The target is the secreted effector protein PipB from Acaryochloris thomasi, or possibly one domain of it: MNYRALLALTLFPLLLGSVAQAENPDHVKKLLKSGRCSKCDLTGADLAAANLRKANLQGADLTNANLNLADLTGANLSDANLTGASLVFVDFTGATLNGAQLTDAVIEGGDQFGRAGSFDKATLPNGIEARP

The starting design was an 85-residue minibinder: SPPPTPTEVLRQASLLRKRARELGDEDEVARVLKHIDRAADSGSVANERLAQLLDALDRKVEETPPGSLTQADVVAVVDEWAASG

Predicted structure:
């Protein structure tokens, strides 16, 4: 293993950790501009601290997205894929998470689902389906 | 050393809020401090872990020129803290 390969491995993950790289940057732009991105490809998106109040994210793919500190109050995340997403200090007040996939999501310091509007049939971070 | 109490966490957060206000950086830390207050009140995050976050935020505020703290600076602190837990 040569020096350039080692340096690339260590620097590349750090750069990604600083700015998550979205699979579809146009969908990220659409979301941030309009608040409407149902069924969008937002995989790996950097949405940290984003204002996503009342956003329509129904069925969106947010796999591995960084949503730390995001404001999702009143957002529609029904059937969204949040697998592996980072949701540290996210505000879910009044959000709809029915059928959302949260397997392996990191939820620390936020409301958990105590302030969510609903999360029926959501798959929780431990992989277990929420019951009504 | 003994872990901090919720009262000690809330006092540390209050002092950081006051200092950030004096430096013109209060808006940038307000959201994180709201979440820290909620977590200390509910016990959803261990107090020692909250104190570590507050220490990291204090360092960022101190090393940044007055009024120049950005949301990205605060996000980076939270991201690093989350990865350490």

The site lay across a set of target loops, where hydrophobic Leu69 and Phe89 were accompanied by polar residues, including Asn66, Asn68, Asp91, Glu108, Asp111 and Arg115. The binder met this surface with helices 2, 3 and 4. All structures and outcomes here are computed predictions, untested by experiment.

## Variant 1: R38E

Applied to the starting design, R38E was predicted to strongly disfavor binding. Arg38, on binder helix 2, had formed a salt bridge with target Asp111 while lying against target Arg115. With glutamate, no reliable complex emerged, perhaps because an acid is poorly suited to a position near the target's aspartates.

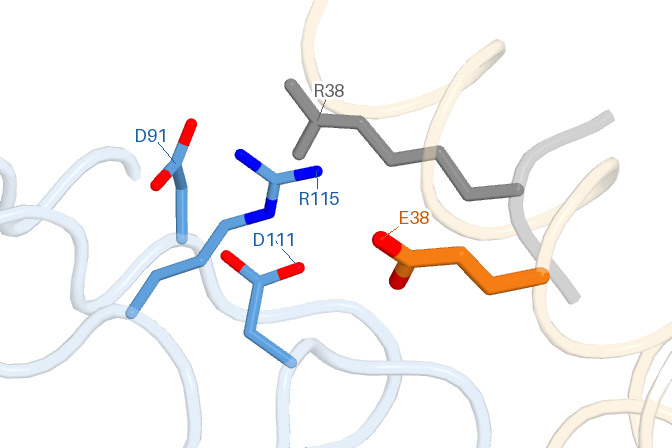
R38E overlaid on the earlier pose, with the old side chain gray, the new one orange, and target Asp91, Asp111 and Arg115 blue. Throughout, dashed lines are the polar contacts of just the one model drawn; only those that persist from model to model count as bonds in the text.

## Variant 2: E28R+D79E

The E28R+D79E variant was expected to bind more avidly than the starting design. Binder position 28, on helix 2, made no persistent contact with either side chain. On helix 4, Glu79 hydrogen-bonded to target Asn66 and Asn68 just as aspartate had, so the contacts did not explain the gain. Both substitutions were carried forward.

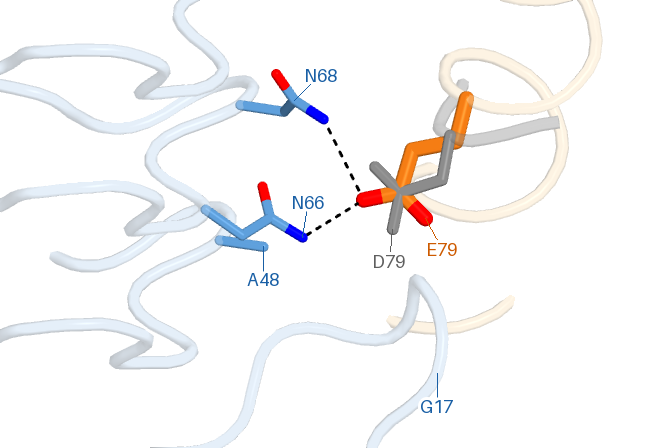
D79E beside target Ala48, Asn66 and Asn68.

## Variant 3: R38K

As far as predicted binding went, R38K was highly detrimental. In the best design so far, binder Arg38 paired with target Asp91 and rested against target Arg115. Lysine kept the salt bridge but lost the packing, while still sitting near that positive charge. Binder Lys34 also lost its bridge to target Asp91, and binder Val32 left target Phe89. Charge alone was apparently not enough.

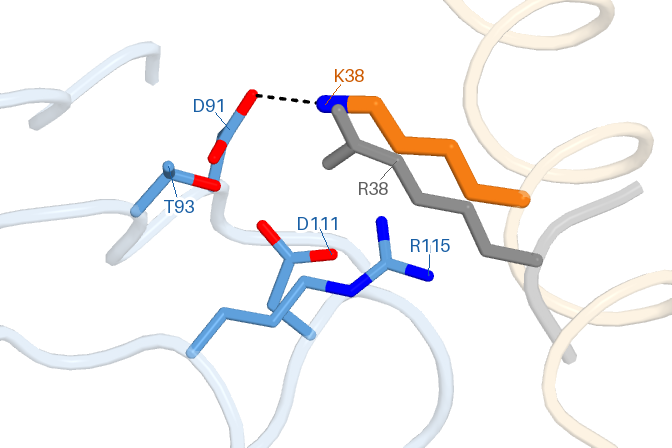
R38K beside target Asp91, Asp111 and Arg115.

## Variant 4: R49Y+Q71L

Applied to the best design so far, R49Y+Q71L was computed to weaken binding greatly. The pair removed the salt bridge from Arg49, on binder helix 3, to target Glu108, and replaced the helix 4 glutamine that touched target Ala49. The binder could no longer be placed with confidence, and neither substitution could be blamed alone.

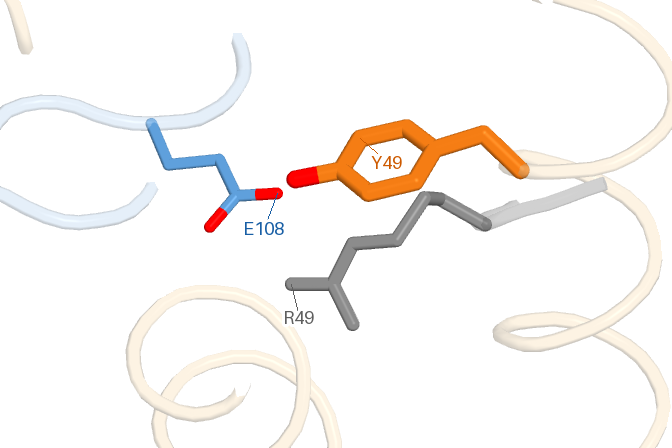
R49Y overlaid on the earlier pose, with target Glu108.

## Variant 5: V75W

The V75W variant was predicted to bind far less avidly than the best design so far. Val75, on binder helix 4, had fitted against target Ala48. Tryptophan gave no dependable binding mode, suggesting too little room for an indole ring.

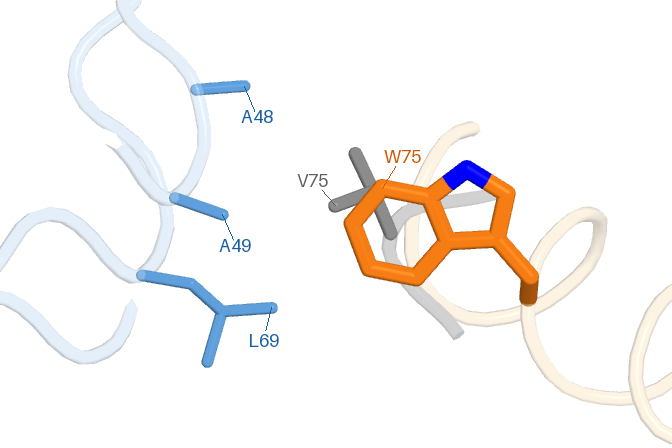
V75W overlaid on the earlier pose, with target Ala48, Ala49 and Leu69.

## Variant 6: R38Q

For modelled binding, R38Q was detrimental. The neutral glutamine gave up the salt bridge to target Asp91 and only grazed target Arg115. Binder Arg31 also lost its hydrogen bond to the backbone of target Ala49.

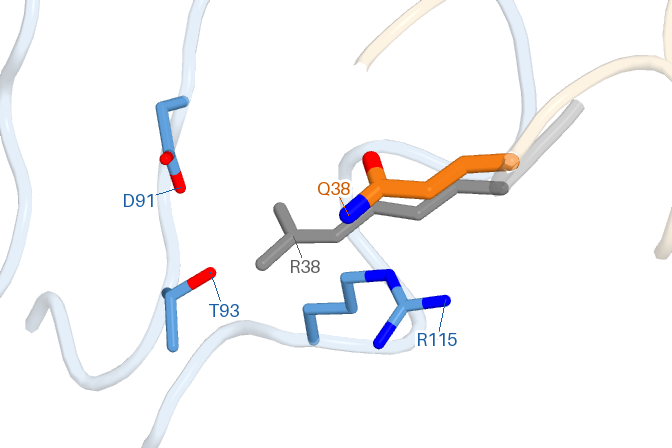
R38Q beside target Asp91, Thr93 and Arg115.

## Variant 7: V75F+E79L

Introduced into the best design so far, V75F+E79L was predicted to strongly disfavor binding. Binder Phe75 lay against target Ala49 and Leu69 instead of Ala48. Binder Leu79 touched target Asn68 and Leu69, but the hydrogen bonds to both asparagines were gone, and binder Arg31 and Gln71 lost hold of target Ala49. Extra bulk, lost polar pairing or both could have been responsible.

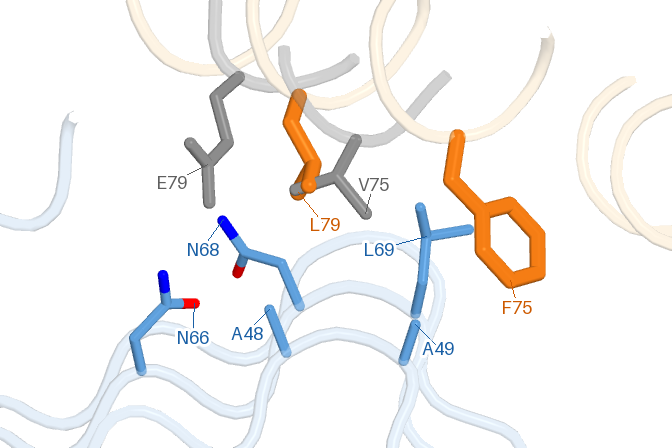
V75F+E79L beside target Ala48, Ala49, Asn66, Asn68 and Leu69.

## Variant 8: H35F

The H35F variant was expected to bind much less avidly than the best design so far. His35, on binder helix 2, had contacted target Phe89 and Asp91 and hydrogen-bonded to the Phe89 backbone. Phenylalanine kept the packing and added target Val90, but its ring could not make that bond. Binder Arg31 and Ser44 also lost bonds to the target backbone. Added packing seemed a poor trade for these polar contacts.

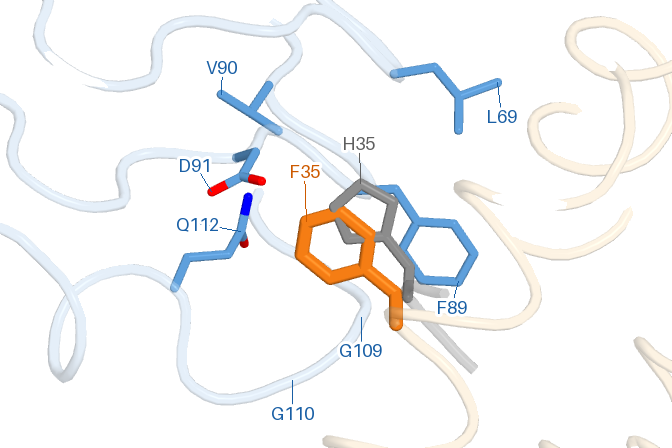
H35F beside target Phe89, Val90 and Asp91.

## Variant 9: S42K

In terms of computed binding, S42K was severely detrimental. Ser42, on binder helix 2, had only brushed target Gly110 and Asp111, yet lysine left no convincing complex despite the nearby acid. Such light contacts hardly explained this, although crowding was possible.

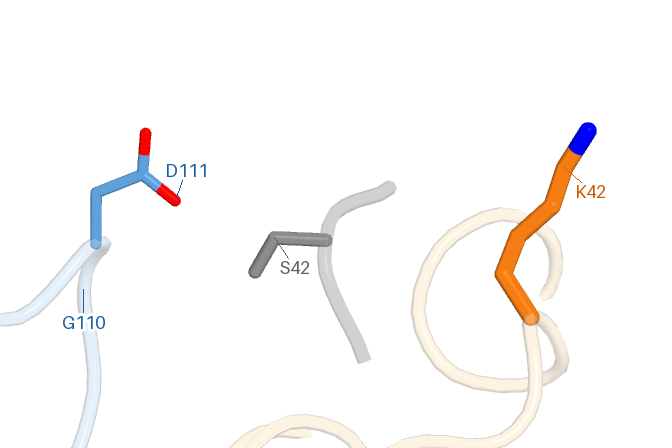
S42K overlaid on the earlier pose, with target Gly110 and Asp111.

## Variant 10: R38I

Applied to the best design so far, R38I was predicted to disfavor binding. Isoleucine found target Gly110 but gave up arginine's contacts with target Asp91 and Arg115. A short hydrophobic branch was probably a poor match for this charged patch.

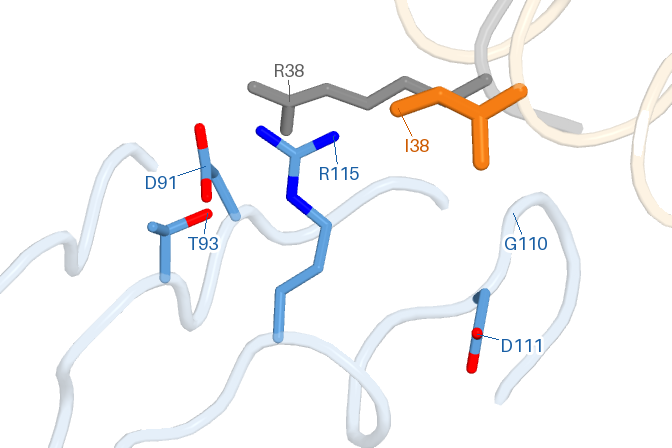
R38I beside target Asp91, Gly110 and Arg115.

## Variant 11: E79D

The E79D variant was predicted to bind less avidly than the best design so far. Binder Asp79 still hydrogen-bonded to target Asn66 and Asn68, so glutamate's extra methylene may simply have allowed better geometry. Because binder Arg28 stayed in place, this reversion indicated that Glu79 had contributed to the gain in variant 2.

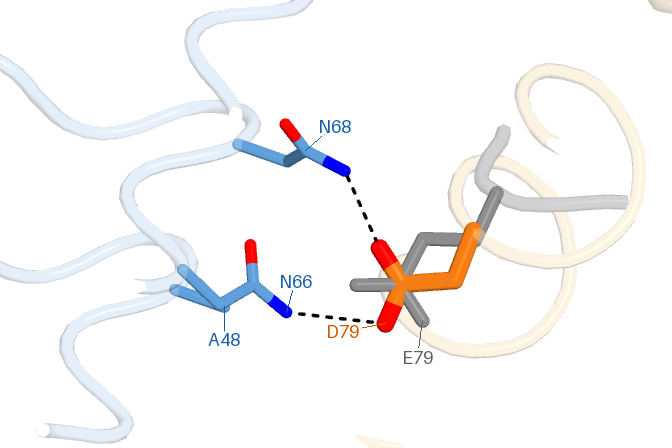
E79D beside target Ala48, Asn66 and Asn68.

## Variant 12: H35W+V78Q

As far as predicted binding went, H35W+V78Q was very damaging. Binder His35 had bonded to the backbone of target Phe89, while Val78, on binder helix 4, had covered target Leu69 and Phe89. No trustworthy pose remained. The larger ring, the amide on a hydrophobic patch, or both may have been the cause.

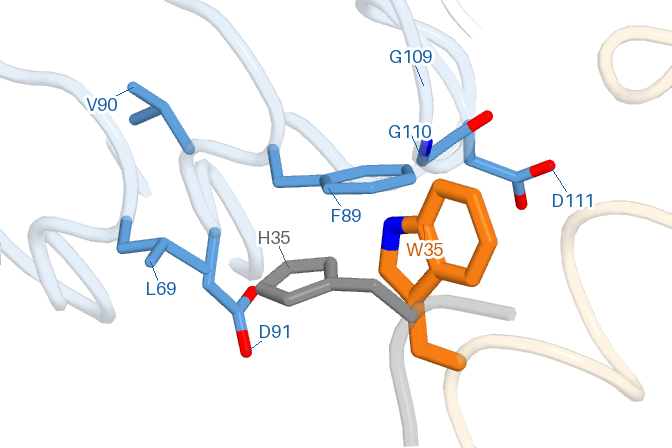
H35W overlaid on the earlier pose, with target Leu69, Phe89 and Asp91.

## Variant 13: W81F+A82F

Added to the best design so far, W81F+A82F was computed to disfavor binding. On binder helix 4, Phe81 lost tryptophan's contacts with target Phe89 and Glu108, and Phe82 took them over while still touching target Val88. The salt bridge from binder Arg49 to target Glu108 disappeared, which may be why the exchange did not break even.

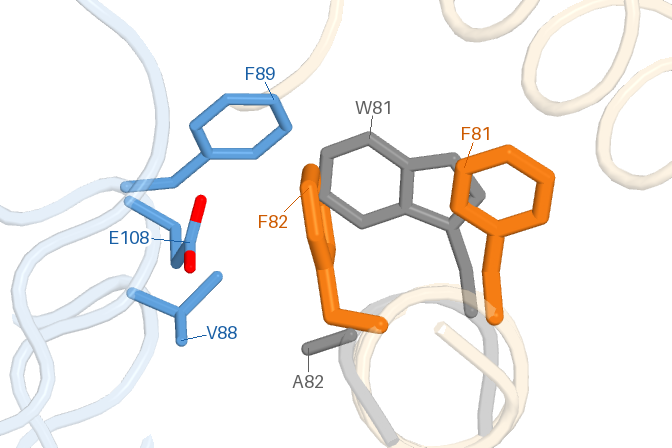
W81F+A82F beside target Val88, Phe89 and Glu108.

## Variant 14: V45I

The V45I variant was expected to bind more avidly than the best design so far. In the binder loop between helices 2 and 3, Val45 had reached only target Gly109. Isoleucine, one carbon larger, also reached target Phe89 and Glu108. That packing presumably outweighed the loss of a hydrogen bond from binder Ser44 to the backbone of target Gly110. The substitution was carried forward.

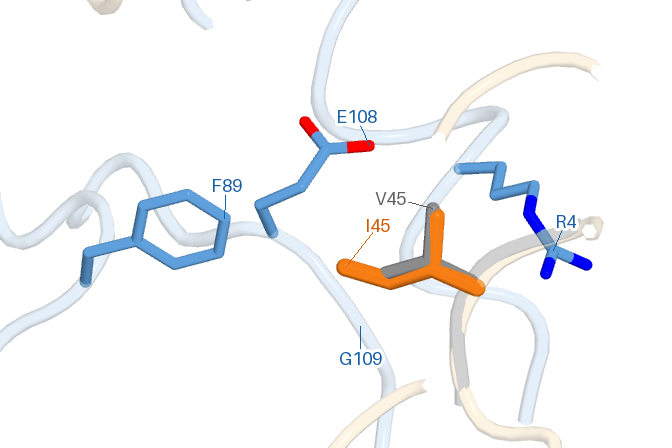
V45I with the old binder overlaid on the new pose, beside target Phe89, Glu108 and Gly109.

## Variant 15: H35E

For modelled binding, H35E was highly detrimental. Binder Glu35 still touched target Phe89 but lost the backbone hydrogen bond and brought a negative charge near target Asp91. New backbone bonds from binder Arg31 and Ser44 evidently did not compensate. As with H35F, the result pointed to histidine's hydrogen bond.

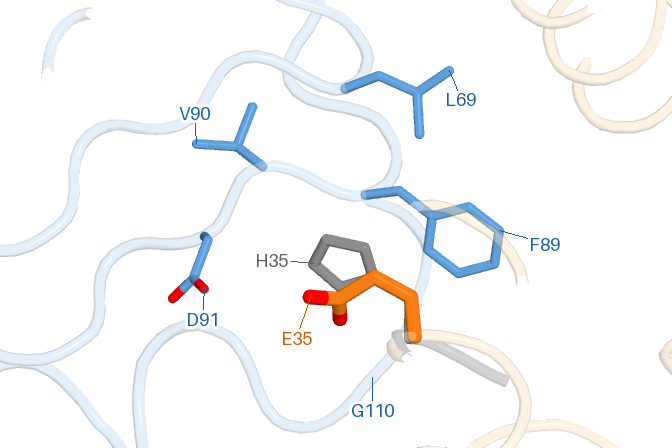
H35E beside target Phe89, Val90 and Asp91.

## Variant 16: R38E+L53F

Applied to the best design so far, R38E+L53F was predicted to disfavor binding. Binder Glu38 paired with target Arg115 instead of Asp91. Phe53, on binder helix 3, touched target Phe89 as leucine had, while binder Ile45 lost that contact and binder Arg31 stopped packing against target Leu69. Unlike in variant 1, glutamate was compatible with a defined pose, but both L53F and the changed background could have accounted for that.

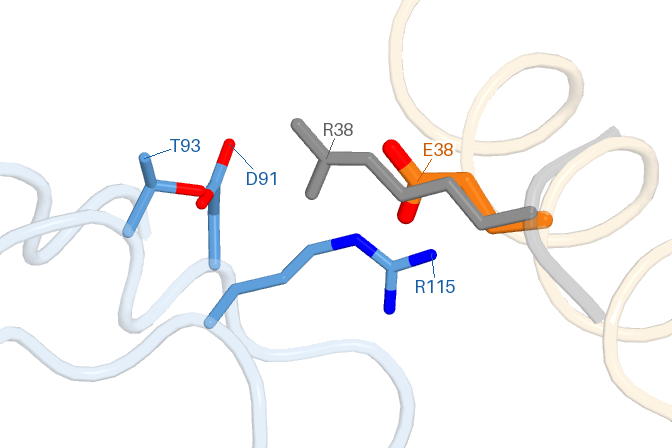
R38E beside target Asp91, Thr93 and Arg115.

## Variant 17: A83V

The A83V variant was predicted to bind about as well as the best design so far. Neither side chain at this position on binder helix 4 made lasting contact with the target, and the substitution was not kept.

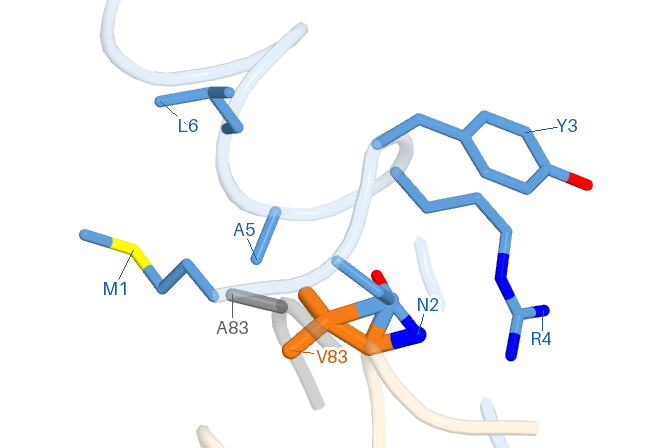
A83V with target residues Met1 through Leu6.

## The overall best and what the target favors

The best design was variant 14, carrying E28R+V45I+D79E: SPPPTPTEVLRQASLLRKRARELGDEDRVARVLKHIDRAADSGSIANERLAQLLDALDRKVEETPPGSLTQADVVAVVEEWAASG

It was predicted to bind far better than the starting design, with a confidently modelled interface.

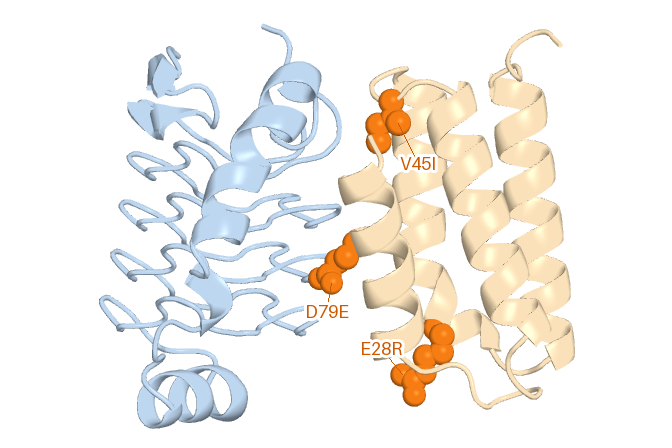
The final complex, with the target pale blue, the binder pale orange and the side chains changed by E28R+V45I+D79E as orange spheres.

The predictions favored a binder that covered target Leu69 and Phe89 with fitted hydrophobic side chains: Val32, Ile45, Leu53, Val75, Val78 and Trp81. A small extension at binder position 45 helped, whereas both variants with an aromatic at 75 fared much worse.

Around that core, they favored specific polar partners. Binder His35 bonded to the backbone of target Phe89, binder Arg38 paired with target Asp91 and outdid every replacement tried, and binder Glu79 suited target Asn66 and Asn68 better than aspartate. The best design also had Arg31 bonding to the target backbone, Lys34 and Arg49 bridging to target Asp91 and Glu108 respectively, and Ser42 and Ser44 bonding to target Asp111, although most of these were never tested singly. The predictions argued against lysine at binder position 42, bulky rings at 75, and giving up a hydrogen bond or salt bridge for more hydrophobic contact.